Nanobody variants against basic phospholipase A2 3 from Bungarus caeruleus

Target sequence: NLQQFKNMIQCAGTRTWTAYINYGCYCGKGGSGTPVDKLDRCCYTHDHCYNQADSIPGCNPNIKTYSYTCTQPNITCTRTADACAKFLCDCDRTAAICFASAPYNINNIMISASNSCQ

Starting nanobody: ELQLVESGGGLVQAGGSLTVSCAASGDVSNILLMGWSRQAPGKERELVAEISFDGIINYADTVKGRFTISRDNAKNTLYLQMNSLKPEDTAMYYCAATQERGYKFQTHWGQGTQVTVSG

The site on the phospholipase was largely hydrophobic. Target W17 and I21 lay against binder L32 and F105, with binder L33, F53 and T98 around them, while target I109 and M110 met binder L47, E50, N58 and W109. Binder T98 and T107 hydrogen-bonded to target N22, and binder E100 formed a salt bridge with target K6.

Residues are numbered sequentially along each chain, without an antibody numbering scheme. Each design was made from the best one so far, called the template. All structures and outcomes here are computed predictions, unverified by experiment.

The first design changed binder F to D at position 105 and T to S at position 107, and was predicted to bind far more loosely than the starting template. In CDR3, F105 had rested against target W17, I21 and G28, and T107 had bonded to target N22. No reliable pose emerged. Placing a carboxylate on a hydrophobic patch was a plausible cause, though the two mutations were not separated.

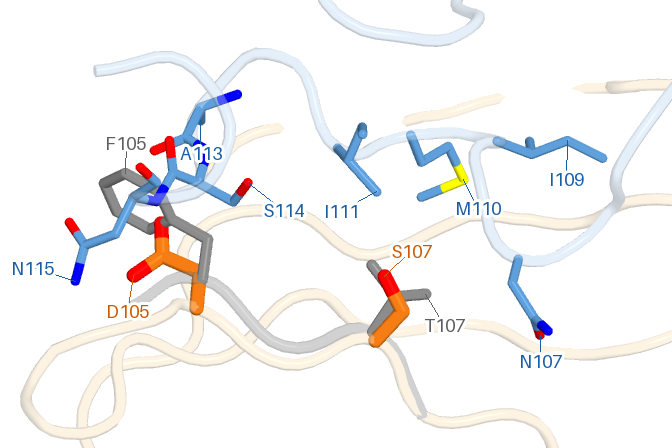
F to D at 105 and T to S at 107, with the old binder overlaid on the new pose near target I109, M110 and S114 (old side chains gray, new ones orange, target residues blue). Dashes in these pictures mark polar contacts in a single prediction; the discussion ignores those that don't recur across predictions.

Mutating N to K at position 58 and Y to G at position 103 made the binder stick far less tightly in the model. N58, in CDR2, had touched target I109, and the Y103 ring in CDR3 had covered target L2, N62 and I63. The new complex was too uncertain to show which change mattered.

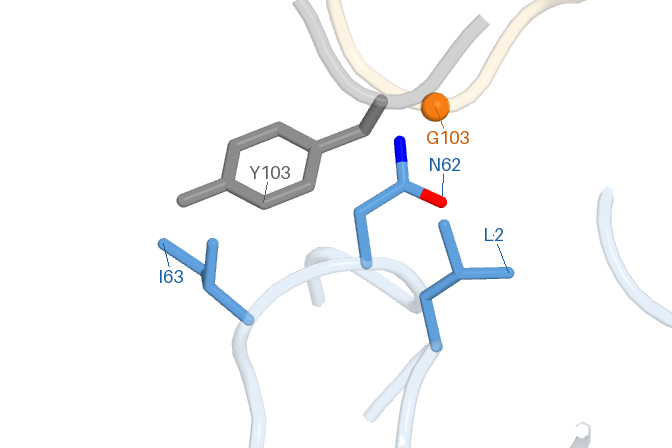
Y to G at 103, beside target L2, N62 and I63.

When the binder carried E to F at position 50 and S to Y at position 52, its predicted affinity fell sharply. In CDR2, E50 had lain against target M110, while S52 only grazed target T18. Two added rings may have crowded this face, but there was no dependable pose to check.

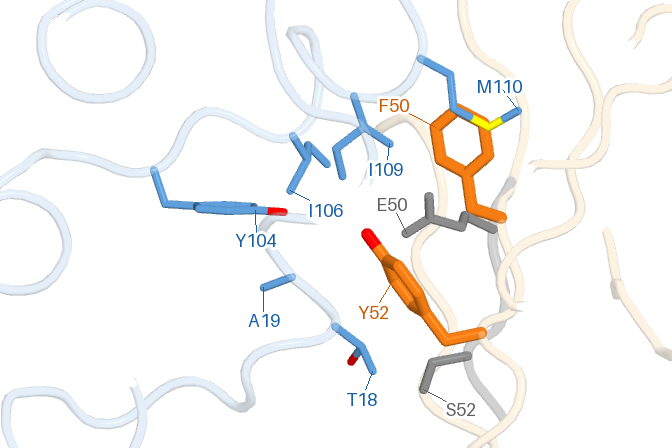
E to F at 50 and S to Y at 52, near target T18, I109 and M110.

As for N to F at position 58 alone, the prediction was much looser binding. The small binder amide had sat against target I109, and with a phenyl ring there the model could not settle on a complex. A hydrophobic neighbor evidently did not guarantee that a large hydrophobic side chain would fit.

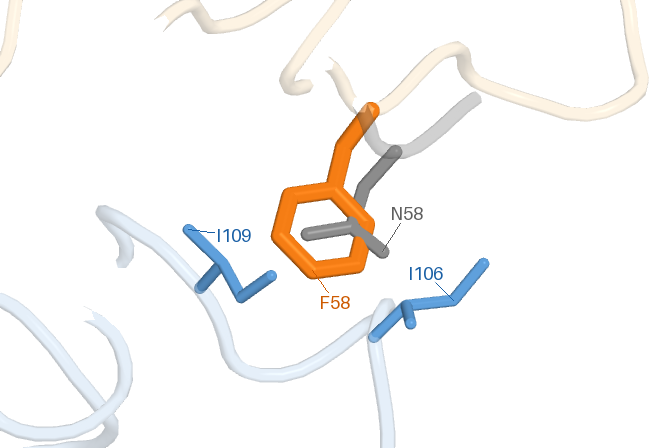
N to F at 58, beside target I106 and I109.

Changing T to H at position 107 made the modelled binder stick more tightly, and this design became the template. Histidine kept the hydrogen bond to target N22 and also packed against target N22 and K29. Its ring probably helped by covering more surface while remaining a polar partner. Elsewhere, binder L47 reached target M110, and binder Y103 left target L2.

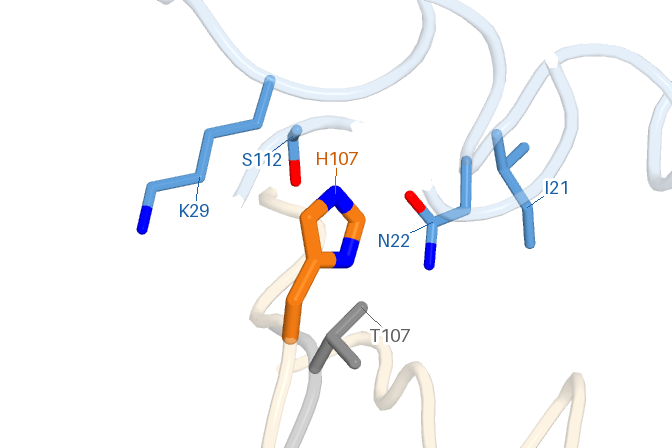
T to H at 107, among target I21, N22, K29 and S112.

With Y to G at position 103 and H back to T at position 107, expected affinity dropped steeply. Glycine only brushed target L2 and N62, whereas tyrosine had packed against target N62 and I63. Threonine kept the bond to target N22 but lacked histidine's packing, and binder L47 and E50 both lost target M110. Trimming both side chains probably left too little contact around CDR3.

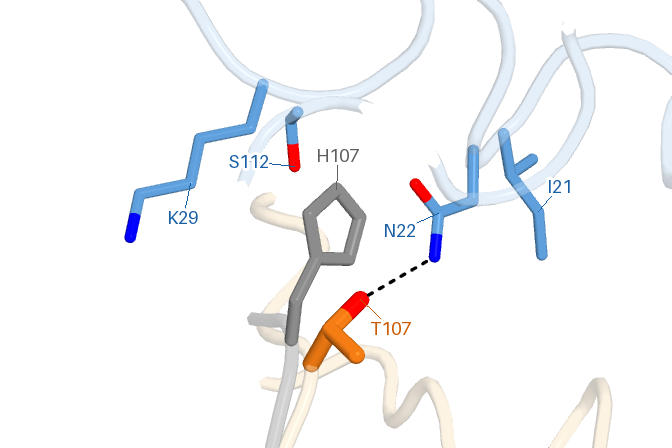
H to T at 107, beside target N22 and K29.

For L to S at position 33 and N to I at position 58, the model indicated looser binding. In CDR1, serine scarcely reached target I21, which leucine had covered. Isoleucine added target I106 to the existing contact with target I109, and binder H107 gained a hydrogen bond to the target I21 backbone. However, binder L47, F53 and I56 lost target M110, W17 and T16, respectively. The lost packing may have outweighed the gains.

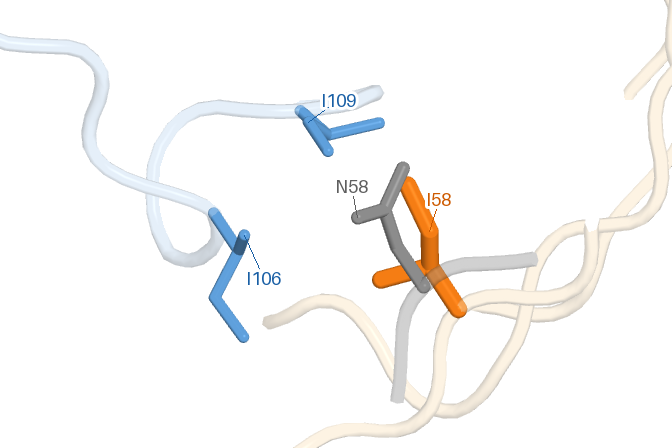
N to I at 58, beside target I106 and I109.

Mutating L to A at position 33 and F to Y at position 105 left the binder sticking about as before in the model, so the template stayed. Alanine nearly lost target I21, while tyrosine kept phenylalanine's contacts with target W17, I21 and G28. New contacts, including binder L47 with target I106 and binder A96 with target M110, may have offset the shorter side chain.

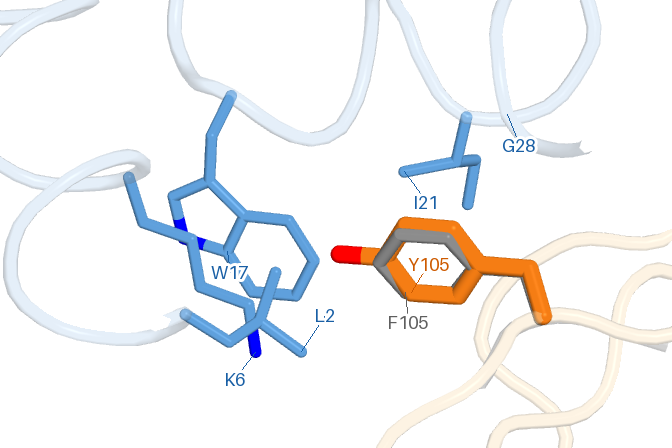
F to Y at 105, among target W17, I21 and G28.

When the binder carried G to Y at position 35 and E to Y at position 50, predicted affinity held roughly steady, and neither mutation was kept. G35 in CDR1 had only skimmed target M110, whereas Y35 packed against target I109 and M110 and hydrogen-bonded to target N22. Position 50 switched from target M110 to I109. Binder I56 and N58 lost their contacts, so the rings seemed to redistribute the interface without improving it.

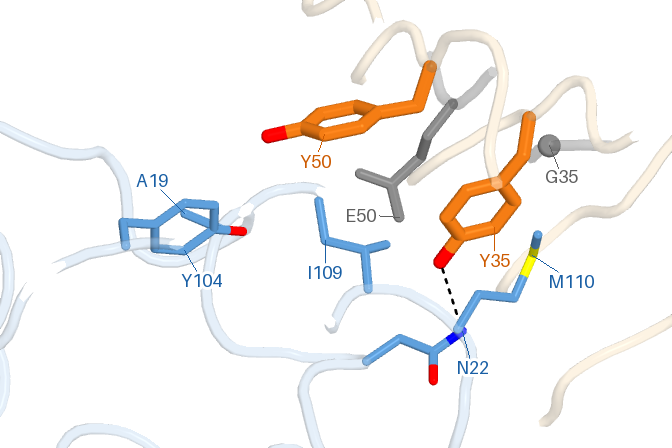
G to Y at 35 and E to Y at 50, near target N22, I109 and M110.

As for I to V at position 56 and Y to G at position 103, computed binding was much like the template's, which was retained. The shorter CDR2 valine lost target T16. Glycine gave up the ring's packing but hydrogen-bonded through its backbone to target N62. The binder's Y103 ring therefore looked dispensable here, with H107 and N58 both present.

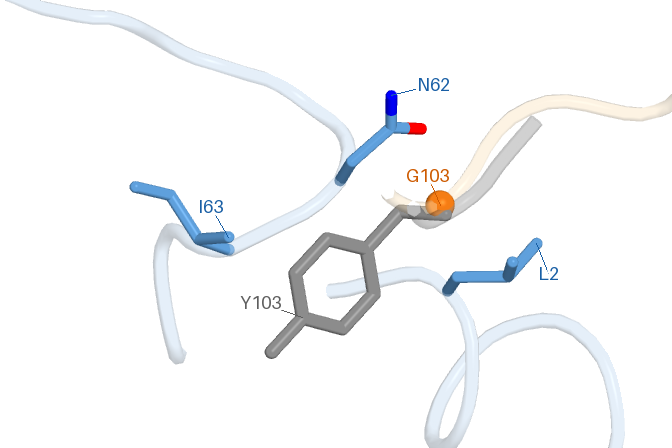
Y to G at 103, with target L2, N62 and I63.

Changing T to Y at position 98 and F to E at position 105 made the binder stick far less tightly in the prediction, with no trustworthy pose. T98 in CDR3 had combined packing against target I21 with a bond to target N22. Tyrosine may have been too large for that role, and glutamate put a charge where phenylalanine had met target W17 and I21.

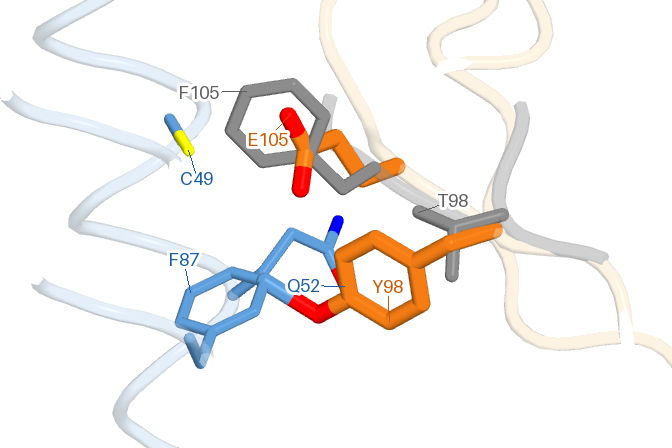
T to Y at 98 and F to E at 105, with the old binder overlaid on the new pose near target C49, Q52 and F87.

With E to L at position 100 and F to L at position 105, expected affinity fell. The CDR3 salt bridge to target K6 disappeared, and L100 found no lasting partner. L105 held target I21 and G28 but no longer reached target W17. From this design alone, either loss could have been responsible.

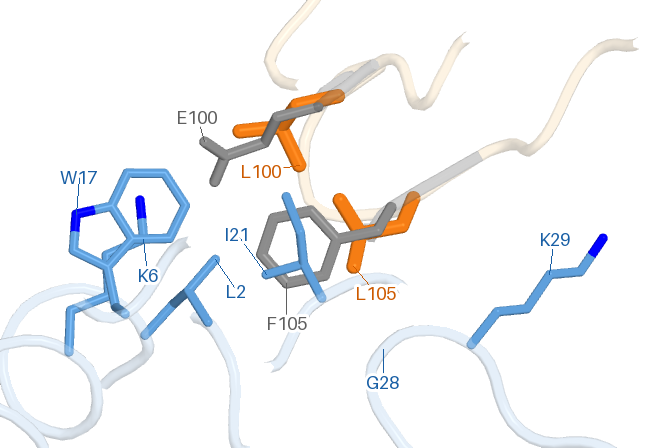
E to L at 100 and F to L at 105, near target K6, W17 and I21.

For F to L at position 105 and Q to I at position 106, the prediction was tighter binding, and both mutations entered the template. L105 again met target I21 and G28 without W17. Binder position 106, in CDR3, had no stable target contact before or after, and binder E50 and W109 lost target M110, so the contacts did not explain the gain. The result did suggest that the preceding design had suffered from losing its salt bridge.

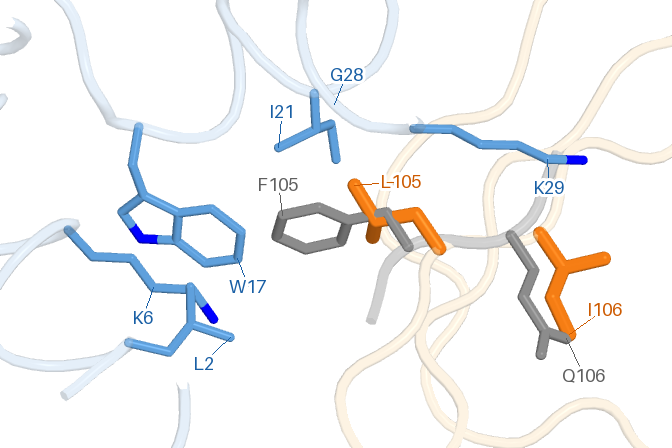
F to L at 105 and Q to I at 106, near target W17, I21 and G28.

Reverting L to F at position 105 and H to T at position 107 made the modelled binder stick less tightly. Phenylalanine regained target W17, while threonine kept the hydrogen bond to target N22 but lost the packing against it. Binder N58 also left target I109. This agreed with the earlier preference for histidine, although both reversions could have contributed.

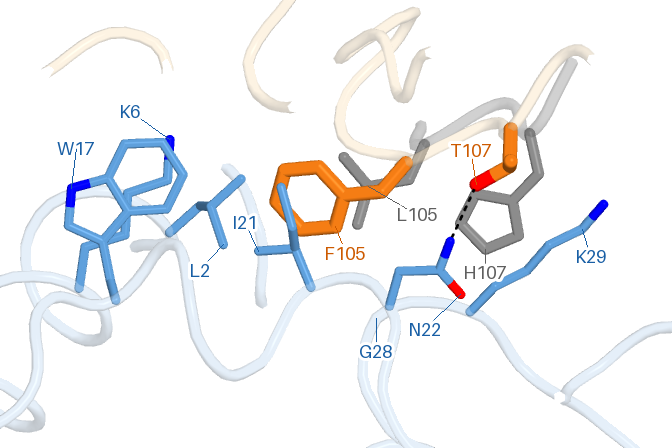
L to F at 105 and H to T at 107, near target W17, I21 and N22.

When the binder carried G to I at position 35 and H to L at position 107, predicted affinity fell a long way, and its placement became uncertain. Leucine's side chain could not replace histidine's hydrogen bond to target N22. Branched isoleucine might also have fitted poorly near target M110, though bulk alone was an unlikely explanation, since tyrosine had been accommodated at 35.

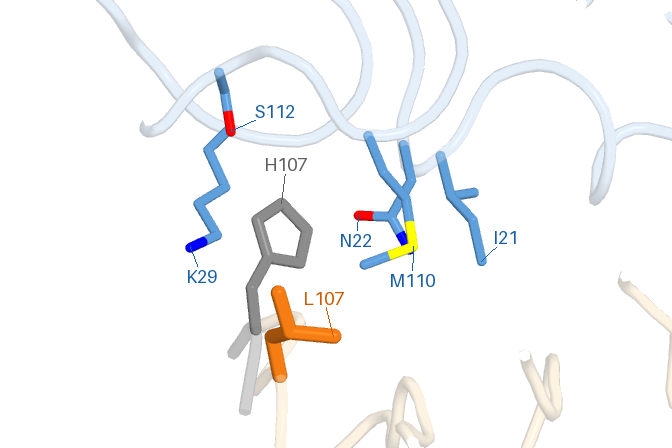
H to L at 107, among target N22, K29 and M110.

As for I to H at position 56 and L to E at position 105, computed binding was far looser, without a reliable complex. I56 had touched target T16, and L105 target I21 and G28. As in the earlier designs with an acid at 105, the cost of burying a charge was a likely cause, though a second mutation was present each time.

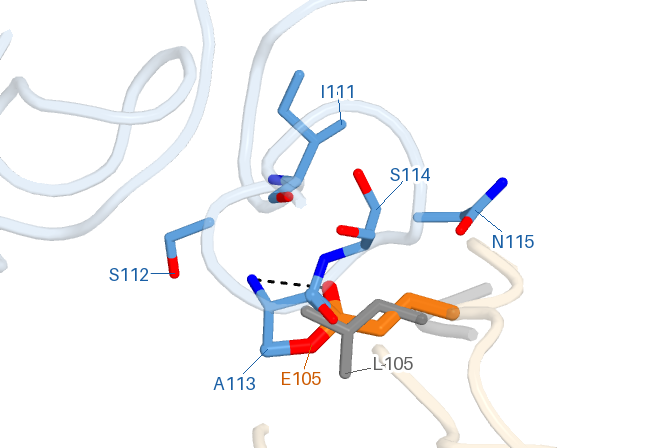
L to E at 105, with the old binder overlaid on the new pose near target I111, S112 and S114.

Mutating E to V at position 50 and F to L at position 53 made the binder stick slightly more tightly in the model, giving a new template. Valine kept the contact that E50 by then made with target I109, plausibly suiting that nonpolar neighbor better than a charge did. In CDR2, L53 gave up phenylalanine's packing against target W17 and T18, so the contacts alone did not account for the small gain.

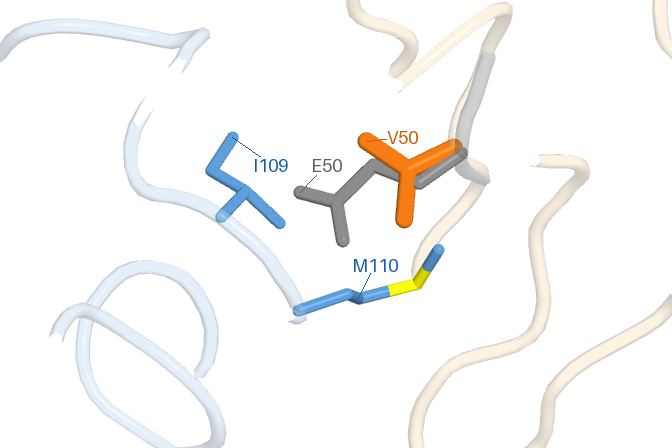
E to V at 50, beside target I109 and M110.

With L back to F at position 53 and N to I at position 58, expected affinity declined. F53 recovered target W17 and T18, and I58 touched target I106 just as N58 had. However, binder L47 lost target M110 and binder V50 lost target I109, suggesting that the pair disturbed neighboring packing.

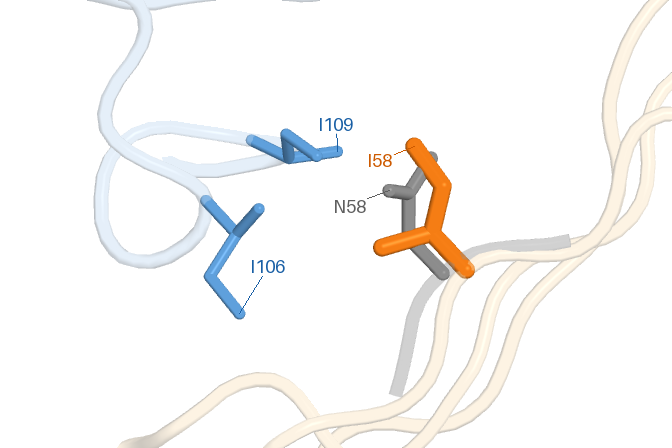
N to I at 58, with target I106 and I109.

The best design overall carried E to V at position 50, F to L at 53, F to L at 105, Q to I at 106 and T to H at 107. It was predicted to bind far better than the start, with a confidently modelled interface.

Final nanobody: ELQLVESGGGLVQAGGSLTVSCAASGDVSNILLMGWSRQAPGKERELVAVISLDGIINYADTVKGRFTISRDNAKNTLYLQMNSLKPEDTAMYYCAATQERGYKLIHHWGQGTQVTVSG

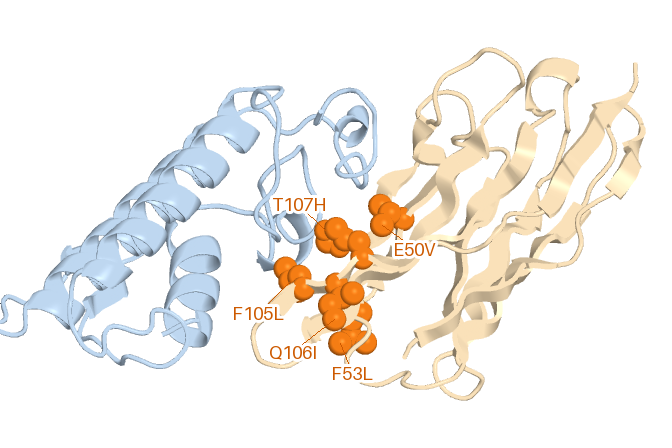
The whole final complex, with the target pale blue, the binder pale orange and the side chains that differ from the start as orange spheres.

The predictions favored a binder that covered two hydrophobic patches and satisfied the polar residues beside them. Binder L32, L33 and an uncharged, hydrophobic residue at 105 covered the region of target W17, I21 and G28. Binder L47, V50, N58, A96 and W109 covered target I106, I109 and M110. Target N22 was best served by binder T98 and H107, the histidine being the only improvement isolated by a single mutation, and target K6 appeared to favor an acid at binder 100. Isoleucine at binder 106 accompanied a gain without steady contact, while the side chains at 53, 56 and 103 could be trimmed in some combinations.

The predictions argued against an acid at binder 105, against replacing N58 with a bulkier residue, and against giving up the polar partners of target N22 and K6. Apart from phenylalanine at 58, those warnings rested on paired mutations.